Q: The target is CD-NTase-associated protein 12/Pycsar effector protein TIR domain-containing protein, from bacteria.

Target sequence: MKQIILKEKYPVFVLDVEKNETHYKNCSEIIEFFKEKINSHPTCKYIGEFDHFTHTKEINGEIVPEIKDCKLIIFCFGNKLLNGKITAARPRSISVTEYDDKFEISFLEAPALIANETMENWVKELKNYL

Starting binder: QTFEEFYQELHEIFDVESKDEAQVYLMMQQIVAFLRYINSLRRSGSASPEEIQQLENELDRMWDEKEAKRDAVLNQ

This is the structural model for those sequences.
Amino acid sequence: MKQIILKEKYPVFVLDVEKNETHYKNCSEIIEFFKEKINSHPTCKYIGEFDHFTHTKEINGEIVPEIKDCKLIIFCFGNKLLNGKITAARPRSISVTEYDDKFEISFLEAPALIANETMENWVKELKNYL
Amino acid sequence: QTFEEFYQELHEIFDVESKDEAQVYLMMQQIVAFLRYINSLRRSGSASPEEIQQLENELDRMWDEKEAKRDAVLNQ
């Protein structure tokens, strides 16, 4: 999994998963995989899912023709609540975007190295090594 | 802002436990700032392709150093 700088400002972790590199068939299956990982993590809490593709269509927004689907899973790390300001950065999402031949998985860098490593490891598990 | 002040902010707000972890985030900020500098030179046309390539090589070195530091912190 690689890290990029989005808009010269935001460190983002990204992995392209070719459809021939995974047994997952669609965004919903990948979201359910992440939900299982979140629910089994001792200090992580599942919050919800967001169907970004359907939302954008319903508001008559623009979707580039290459994007076939896009879903987010929303969740939170952390075992401490020491100040309210941290909570602005605690909820996290992993994005799953479908193209013709691949899935693109991405998430924003978290303010904890262990959280980033945990999410990277979950995302890397989507690839079937042959 | 001094490194000590930066660390105190991370410790107090984000519960960053070590100065070594804080150093990884500082290295990331330095990488972002350097990328902005390279891109500003591209947009202005004020640097040759060879000068841009040298700066991109330095950016790659900064990424490698940051990843090495991150891995060292995570393996402690």
């Amino acid at each position: 999994m690689k890290q990029i700088i989005l808009k010269e400002k935001y460190p983002v972790f990204v992995l392209d998963v070719e459809k021939n590199e995974t047994h997952y068939k669609n965004c919903s299956e990948i979201i359910e995989f992440f939900k299982e990982k979140i629910n089994s993590h001792p200090t992580c809490k599942y919050i919800g899912e967001f169907d970004h593709f359907t939302h954008t269509k319903e508001i008559n927004g623009e979707i580039v023709p290459e994007i076939k689907d896009c879903k987010l899973i929303i969740f939170c790390f952390g075992n401490k609540l020491l100040n309210g300001k941290i909570t602005a950065a605690r909820p996290r999402s992993i994005s799953v975007t479908e193209y013709d031949d691949k899935f693109e998985i991405s998430f924003l860098e978290a303010p904890a190295l262990i959280a980033n490593e945990t999410m990277e490891n979950w995302v890397k598990e989507l690839k079937n090594y042959l | 802002q001094t490194f000590e002040e930066f660390y105190q902010e991370l410790h107090e707000i984000f519960d960053v436990e070590s100065k070594d972890e804080a150093q990884v985030y500082l290295m990331m900020q330095q990488i972002v700032a350097f990328l902005r500098y390279i891109n500003s030179l591209r947009r202005s046309g004020s640097a040759s392709p060879e000068e841009i390539q040298q700066l991109e090589n330095e950016l790659d070195r900064m990424w490698d150093e940051k990843e090495a530091k991150r891995d060292a912190v995570l393996n402690q």

A: All structures and binding outcomes here are computed, not measured.

Q: The first step is M28W+L74M. The binder's Met28, in helix 2, touches the target's Ile5 and Pro11, and its Leu74, in helix 3, touches Leu113, Ile114 and Glu117. What happens?

A: The pair is predicted to bind far more weakly, and the model cannot place it reliably. Tryptophan may be too bulky, or methionine a poor fit; the effects cannot be separated. The starting design remains the current lead.

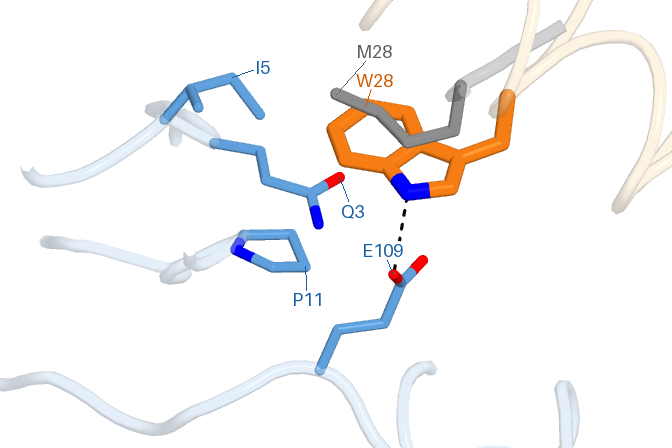
M28W near the target's Ile5 and Pro11, with old side chain gray, new orange and target residues blue. In every panel, a dashed line is a polar contact in that particular model; the text follows the consensus of the predictions, so the two can differ.

Q: What about E21D? Glu21, in helix 2, touches the target's Leu113 and hydrogen-bonds to its backbone.

A: Predicted affinity is about the same, so it is not kept. The shorter aspartate retains the contact but loses the hydrogen bond, which seems dispensable here.

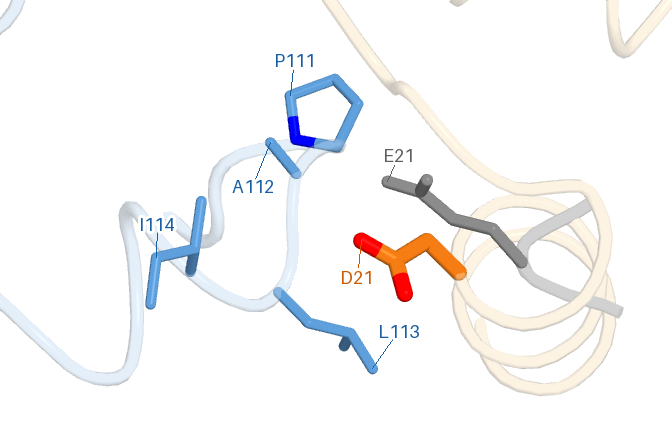
E21D beside the target's Ala112 and Leu113.

Q: And I13L+E21D? Ile13, in helix 1, makes a backbone hydrogen bond to the target's Asn83, while Glu21 meets Leu113.

A: Again, little change is expected, and the current lead stands. Leu13 touches the target's Ile86, and its backbone bonds to Arg90. The binder's Asp15 switches its salt bridge from Lys80 to Arg90, so gains may offset losses.

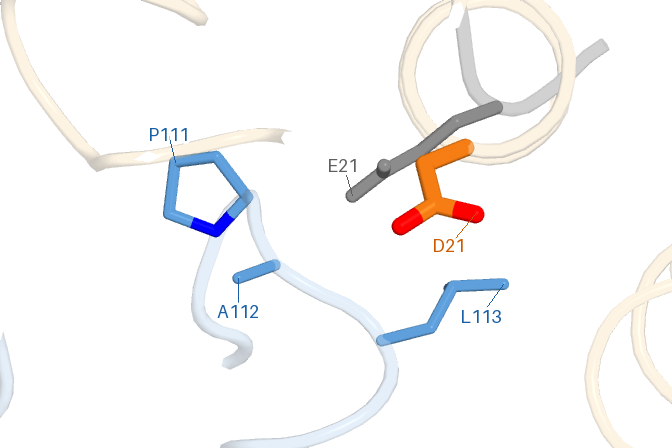
E21D, from I13L+E21D, near the target's Pro111 and Leu113.

Q: H11Y+E21D pairs the same shortening beside the target's Leu113 with a substitution at His11, a helix 1 residue without a steady contact. How does it fare?

A: It is predicted to bind about as well, and is set aside. Tyr11 rests against the target's Lys80 and Asp15 gains a salt bridge to Arg90, while Asp21 again lacks its hydrogen bond. The added contacts bring no evident benefit.

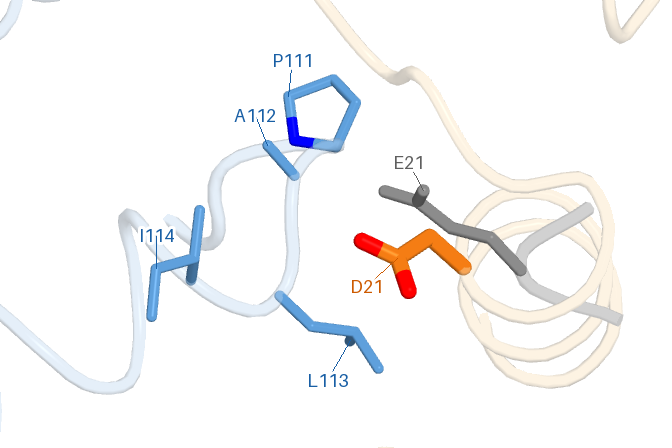
E21D, from H11Y+E21D, near the target's Leu113 and Ile114.

Q: Next is E12V+I13R, in helix 1. Both original residues hydrogen-bond through their backbones to the target's Asn83.

A: This is expected to reduce affinity and is dropped. Val12 keeps its bond, but Arg13 only grazes the target's Asn83, Lys85 and Ile86, and Asp15 trades Lys80 for Arg90. Arginine may be unwelcome among these positive charges, though valine could contribute.

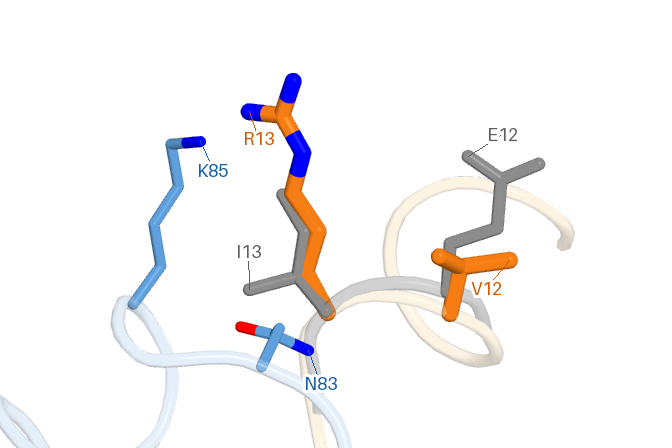
E12V+I13R near the target's Asn83 and Lys85.

Q: What does L74Q do to the leucine lying against the target's Leu113, Ile114 and Glu117?

A: It is predicted to diminish binding and is discarded. No dependable bound structure emerges, but a polar amide plausibly suits this largely hydrophobic patch less well.

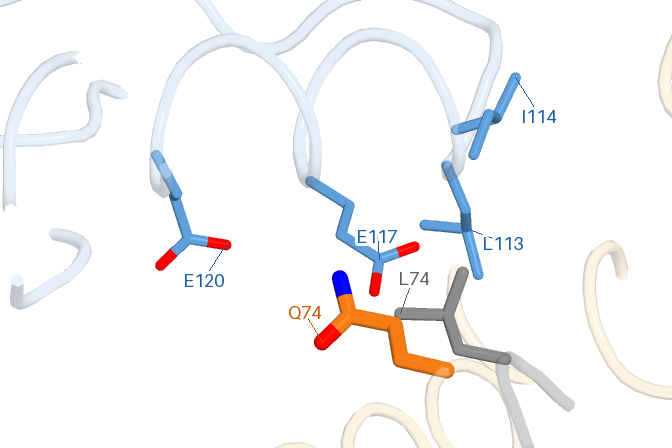
L74Q near the target's Leu113, Ile114 and Glu117.

Q: And L74F, which puts an aromatic ring in place of that same leucine?

A: This too is expected to be a weaker binder, with an uncertain placement, so Leu74 stays. Hydrophobicity alone seems insufficient; leucine's size and shape probably matter.

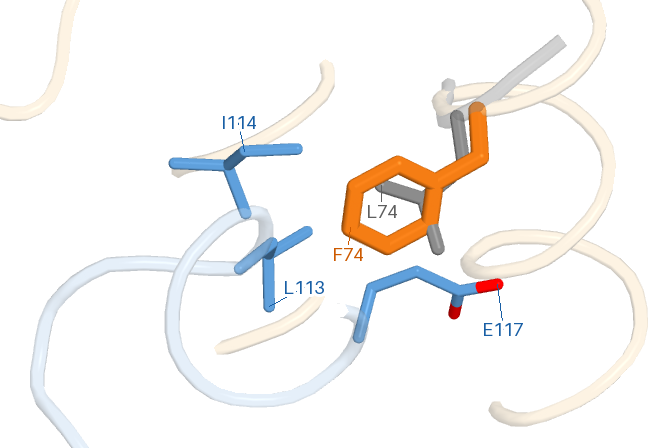
L74F beside the target's Leu113, Ile114 and Glu117.

Q: L35D changes a helix 2 leucine that touches the target's Ile5. What follows?

A: Predicted binding hardly moves, and it is not adopted. Asp35 still touches Ile5, suggesting that this position does not need a hydrophobic side chain.

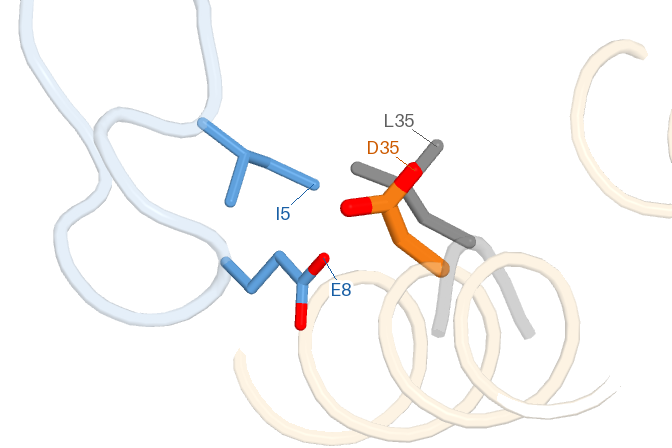
L35D near the target's Ile5 and Glu8.

Q: How about E21D+R36Y? Glu21 bonds to the target's Leu113, and Arg36, in helix 2, lies against Glu8 and hydrogen-bonds to its backbone.

A: Affinity is expected to stay level, leaving the current lead in place. Both new residues keep their contacts without the hydrogen bonds. The binder's Val32 gains contact with the target's Pro11, perhaps compensating, while Asp15 loses its salt bridge to Lys80.

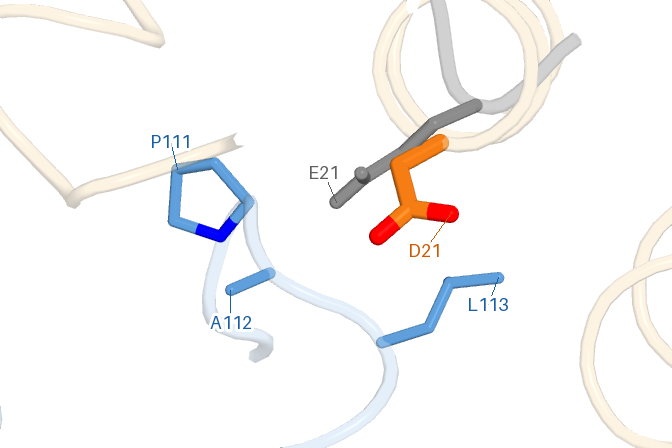
E21D, from E21D+R36Y, near the target's Ala112 and Leu113.

Q: Then comes F14T+E67W. Phe14, in the loop after helix 1, touches the target's Ile86, Ala89 and Pro111; Glu67, in helix 3, only brushes Gln3.

A: The pair is predicted to bind more tightly and becomes the current lead. Trp67 lies against the target's Gln3 and Phe13. Thr14 keeps the Pro111 contact, and both its backbone and His11's now bond to Lys80, although Asp15 loses its salt bridge there. The broad indole ring, the reseated loop or both could be responsible.

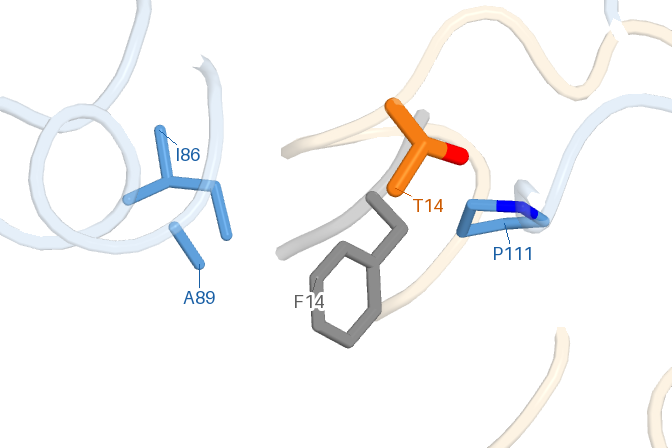
F14T near the target's Ile86, Ala89 and Pro111.

Q: What does E21D+R36Y do on this background, where Glu21 bonds to the target's Leu113 and Arg36 simply touches Glu8?

A: Now it is predicted to bind more weakly and is rejected. Asp21 loses the hydrogen bond, Tyr36 still touches Glu8, and Trp67 loses contact with the target's Phe13. That last loss may explain why a previously tolerated pair is costly here.

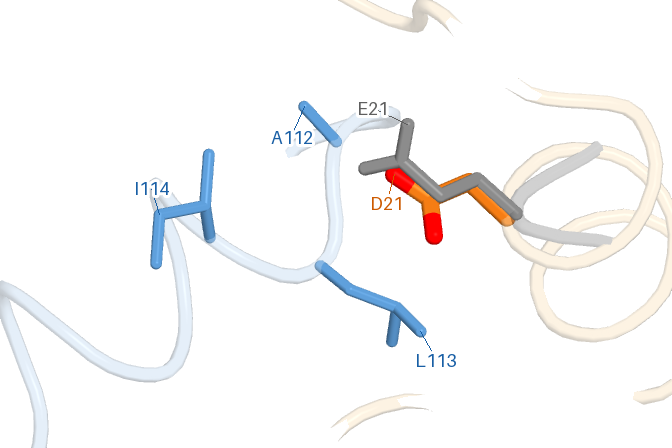
E21D, from E21D+R36Y, beside the target's Leu113 and Ile114.

Q: And I31T? Ile31, in helix 2, makes only glancing contact with the target's Ile5.

A: It is expected to reduce affinity, so Ile31 stays. Thr31 is just as marginal, and Met28 gains contact with the target's Gln3, so the contacts do not explain the result. Threonine may support the helix less well.

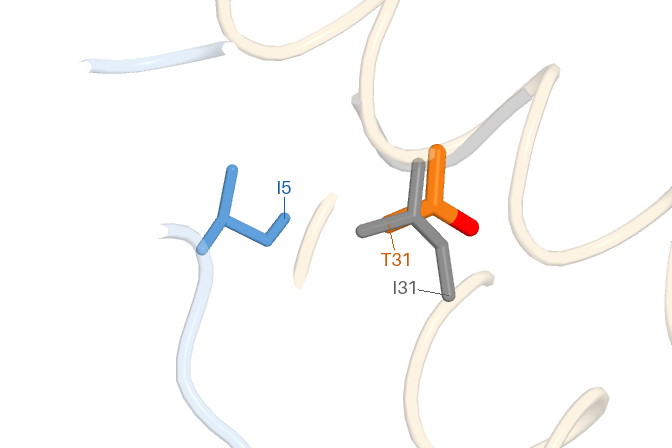
I31T beside the target's Ile5.

Q: The next step is H11Y+I13L. His11's backbone now bonds to the target's Lys80, while Ile13 touches Ile86 and bonds through its backbone to Arg90.

A: Together they are predicted to boost binding, and are carried forward. Both backbone bonds persist, Tyr11 rests against the target's Lys80, and Leu13 adds contact with Asn83. The binder's Glu12 also touches and hydrogen-bonds to Asn83, and Asp15 meets Gly78. Neither substitution helped earlier alongside E21D, so the benefit may depend on their pairing or on the reseated loop.

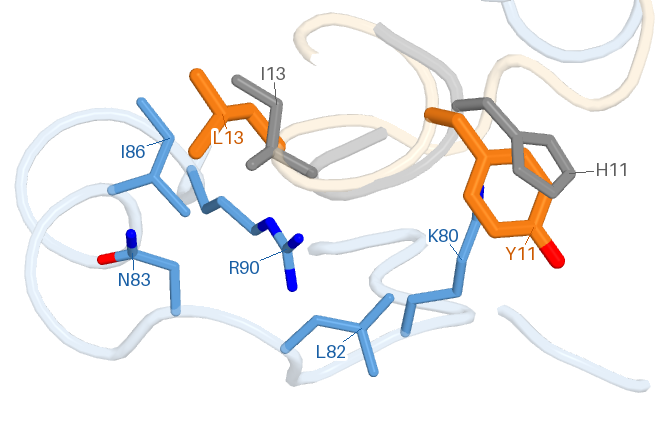
H11Y+I13L near the target's Lys80, Asn83, Ile86 and Arg90.

Q: What about L13R+E17S? Leu13 meets the target's Asn83, Ile86 and Arg90, and Glu17, in the loop, forms a salt bridge with Lys80.

A: The variant is expected to be a weaker binder and is not kept. Ser17 has no steady partner, and Arg13 retains Ile86 and Arg90 but loses Asn83, as does Glu12. New contacts from helix 1 to the target's Leu82 and Pro111 apparently cannot compensate. The missing salt bridge and a positive charge near Arg90 are both plausible causes.

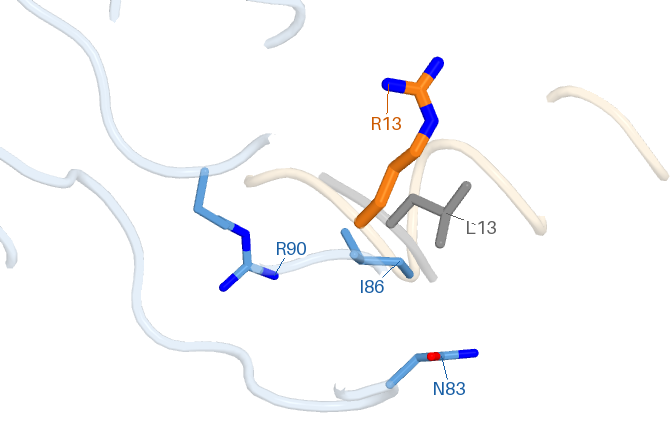
L13R near the target's Asn83, Ile86 and Arg90.

Q: How does R36Y fare alone? In the current lead, Arg36 touches the target's Glu8 and bonds to its backbone.

A: No real change in affinity is predicted, so Arg36 stays. Tyrosine keeps the contact without the hydrogen bond, which suggests that the bond adds little.

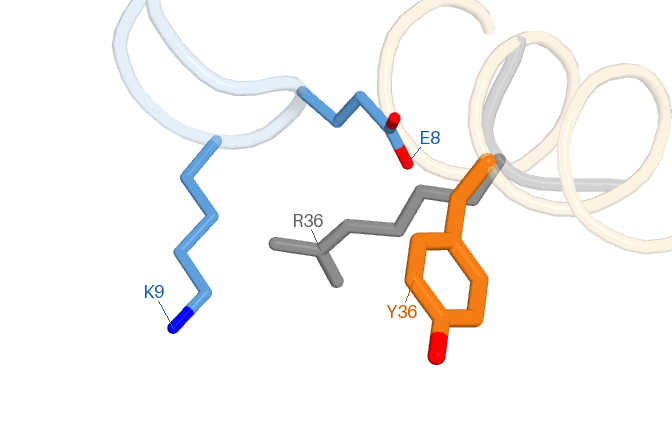
R36Y beside the target's Glu8 and Lys9.

Q: Now Y11N+E12P. Tyr11 touches and hydrogen-bonds to the target's Lys80, and Glu12 does likewise with Asn83.

A: This is predicted to diminish binding sharply and is discarded. Asn11 has no steady contact, and Pro12 only skims the target's Leu82 and Asn83. The binder's Leu13, Thr14 and Asp15 lose hydrogen bonds to Arg90, Lys80 and Gly78 respectively, though Asp15 gains a salt bridge to Arg90. Proline may distort the end of helix 1, and losing the tyrosine ring could add to the cost.

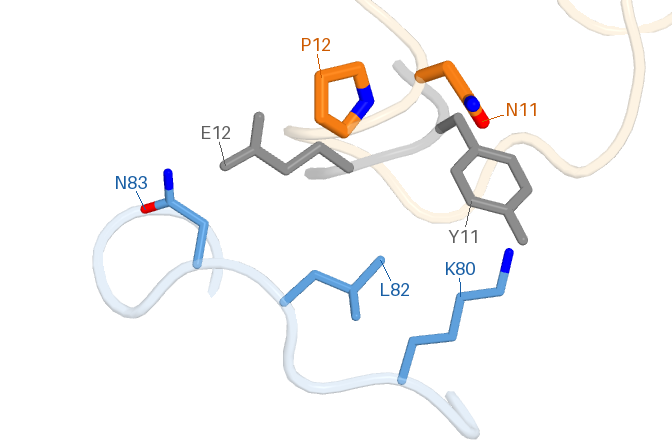
Y11N+E12P near the target's Lys80, Leu82 and Asn83.

Q: What of R43S+K66A? Arg43, in helix 2, forms a salt bridge with the target's Glu8, and Lys66, in helix 3, hydrogen-bonds to Gln3.

A: It is expected to be a much weaker binder, with no trustworthy placement, and the current lead holds. Serine and alanine are probably too short to replace those polar links, but which loss matters more is unknown.

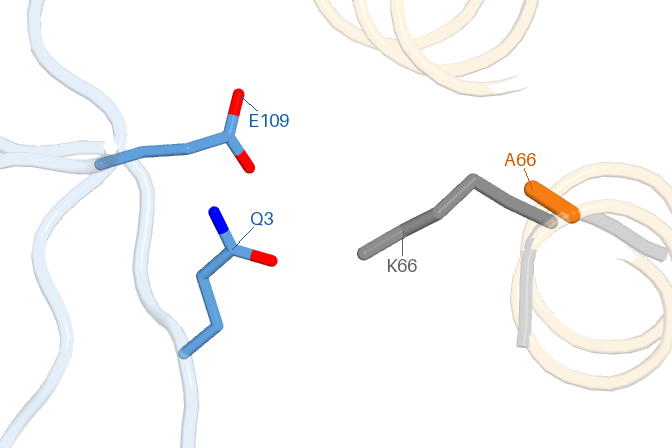
K66A, laid onto the earlier design's pose, near the target's Gln3 and Glu109.

Q: L35N puts an amide where Leu35 touches the target's Ile5. What is the outcome?

A: It is expected to enhance affinity and joins the current lead. Asn35 still touches Ile5, and Met28 gains contact with the target's Gln3. That contact also appeared with I31T, so it is not a sufficient explanation. A small polar residue may suit this spot, although aspartate made no difference on the starting background.

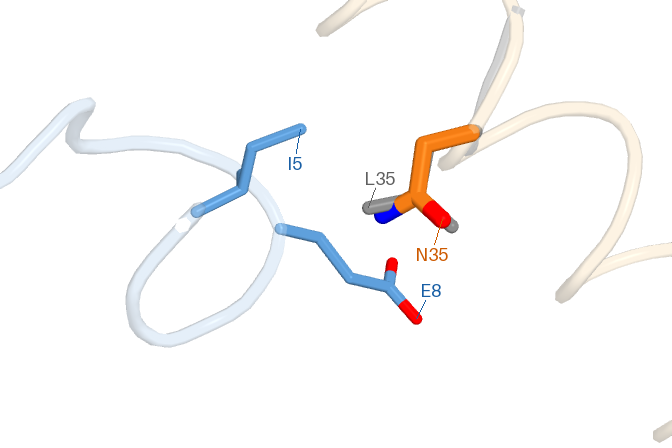
L35N near the target's Ile5 and Glu8.

Q: And T14S+Y25R? Thr14 and the helix 2 residue Tyr25 both touch the target's Pro111, and Thr14's backbone bonds to Lys80.

A: The pair is predicted to bind far more weakly and is dropped. Ser14 only touches the target's Lys80, while Arg25 and now Asp15 meet Pro111. Tyr11 loses its bond to Lys80, and Glu12 its hold on Asn83. Either threonine's methyl group or tyrosine's ring may help seat the loop.

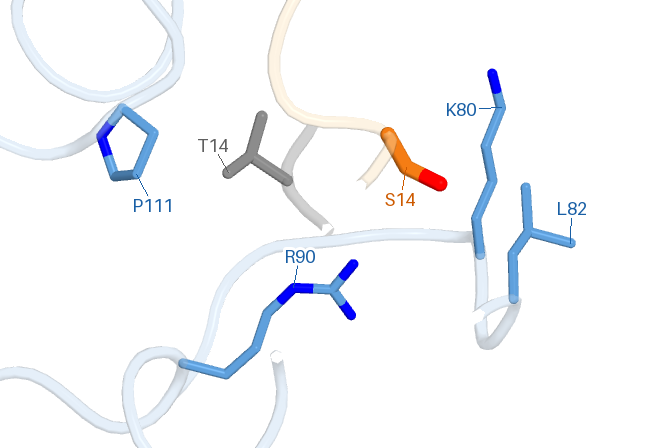
T14S near the target's Lys80 and Pro111.

Q: Which design is best overall?

A: The one carrying H11Y+I13L+F14T+L35N+E67W. It is predicted to bind far more tightly than the start, with a confidently modelled interface.

Final binder: QTFEEFYQELYELTDVESKDEAQVYLMMQQIVAFNRYINSLRRSGSASPEEIQQLENELDRMWDEKWAKRDAVLNQ

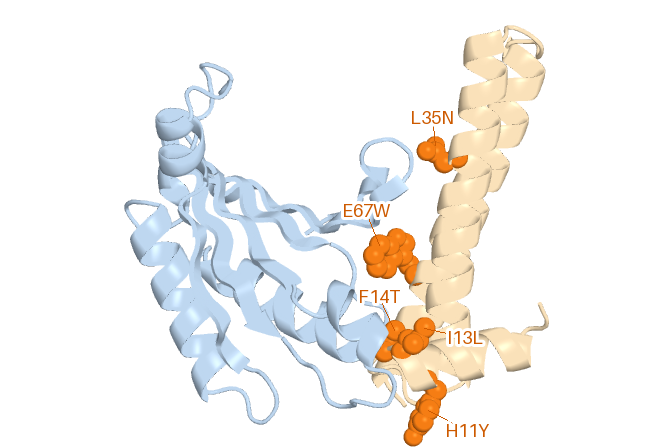
The final complex, target pale blue and binder pale orange, with side chains that differ from the start as orange spheres.

Q: What does this target want from a binder?

A: The predictions favor a helix 1 end and loop that fit closely along the target's Gly78 to Arg90, largely through backbone hydrogen bonds. The binder's aromatic Tyr11, polar Glu12, aliphatic Leu13 and compact Thr14 form the preferred combination, with acidic Glu17 facing Lys80.

Across the target's strands, they favor the binder's Met28 and Trp63 against Ile5, a small neutral amide at position 35, and the large Trp67 ring against Gln3 and Phe13. Long basic side chains, Arg43 and Lys66, reach the target's Glu8 and Gln3. The binder's Tyr25 covers Pro111, while Val24, Val73 and especially Leu74 give hydrophobic cover to Leu113, with Arg70 bridging to Glu120.

The predictions argue against glutamine or phenylalanine at binder position 74, threonine at 31, and shortening Arg43 and Lys66 together. Arginine at 13 or 25, proline at 12 and tryptophan at 28 are also suspect, though each appears only in paired substitutions. Positions 21 and 36 are more forgiving, but that tolerance depends on the rest of the design.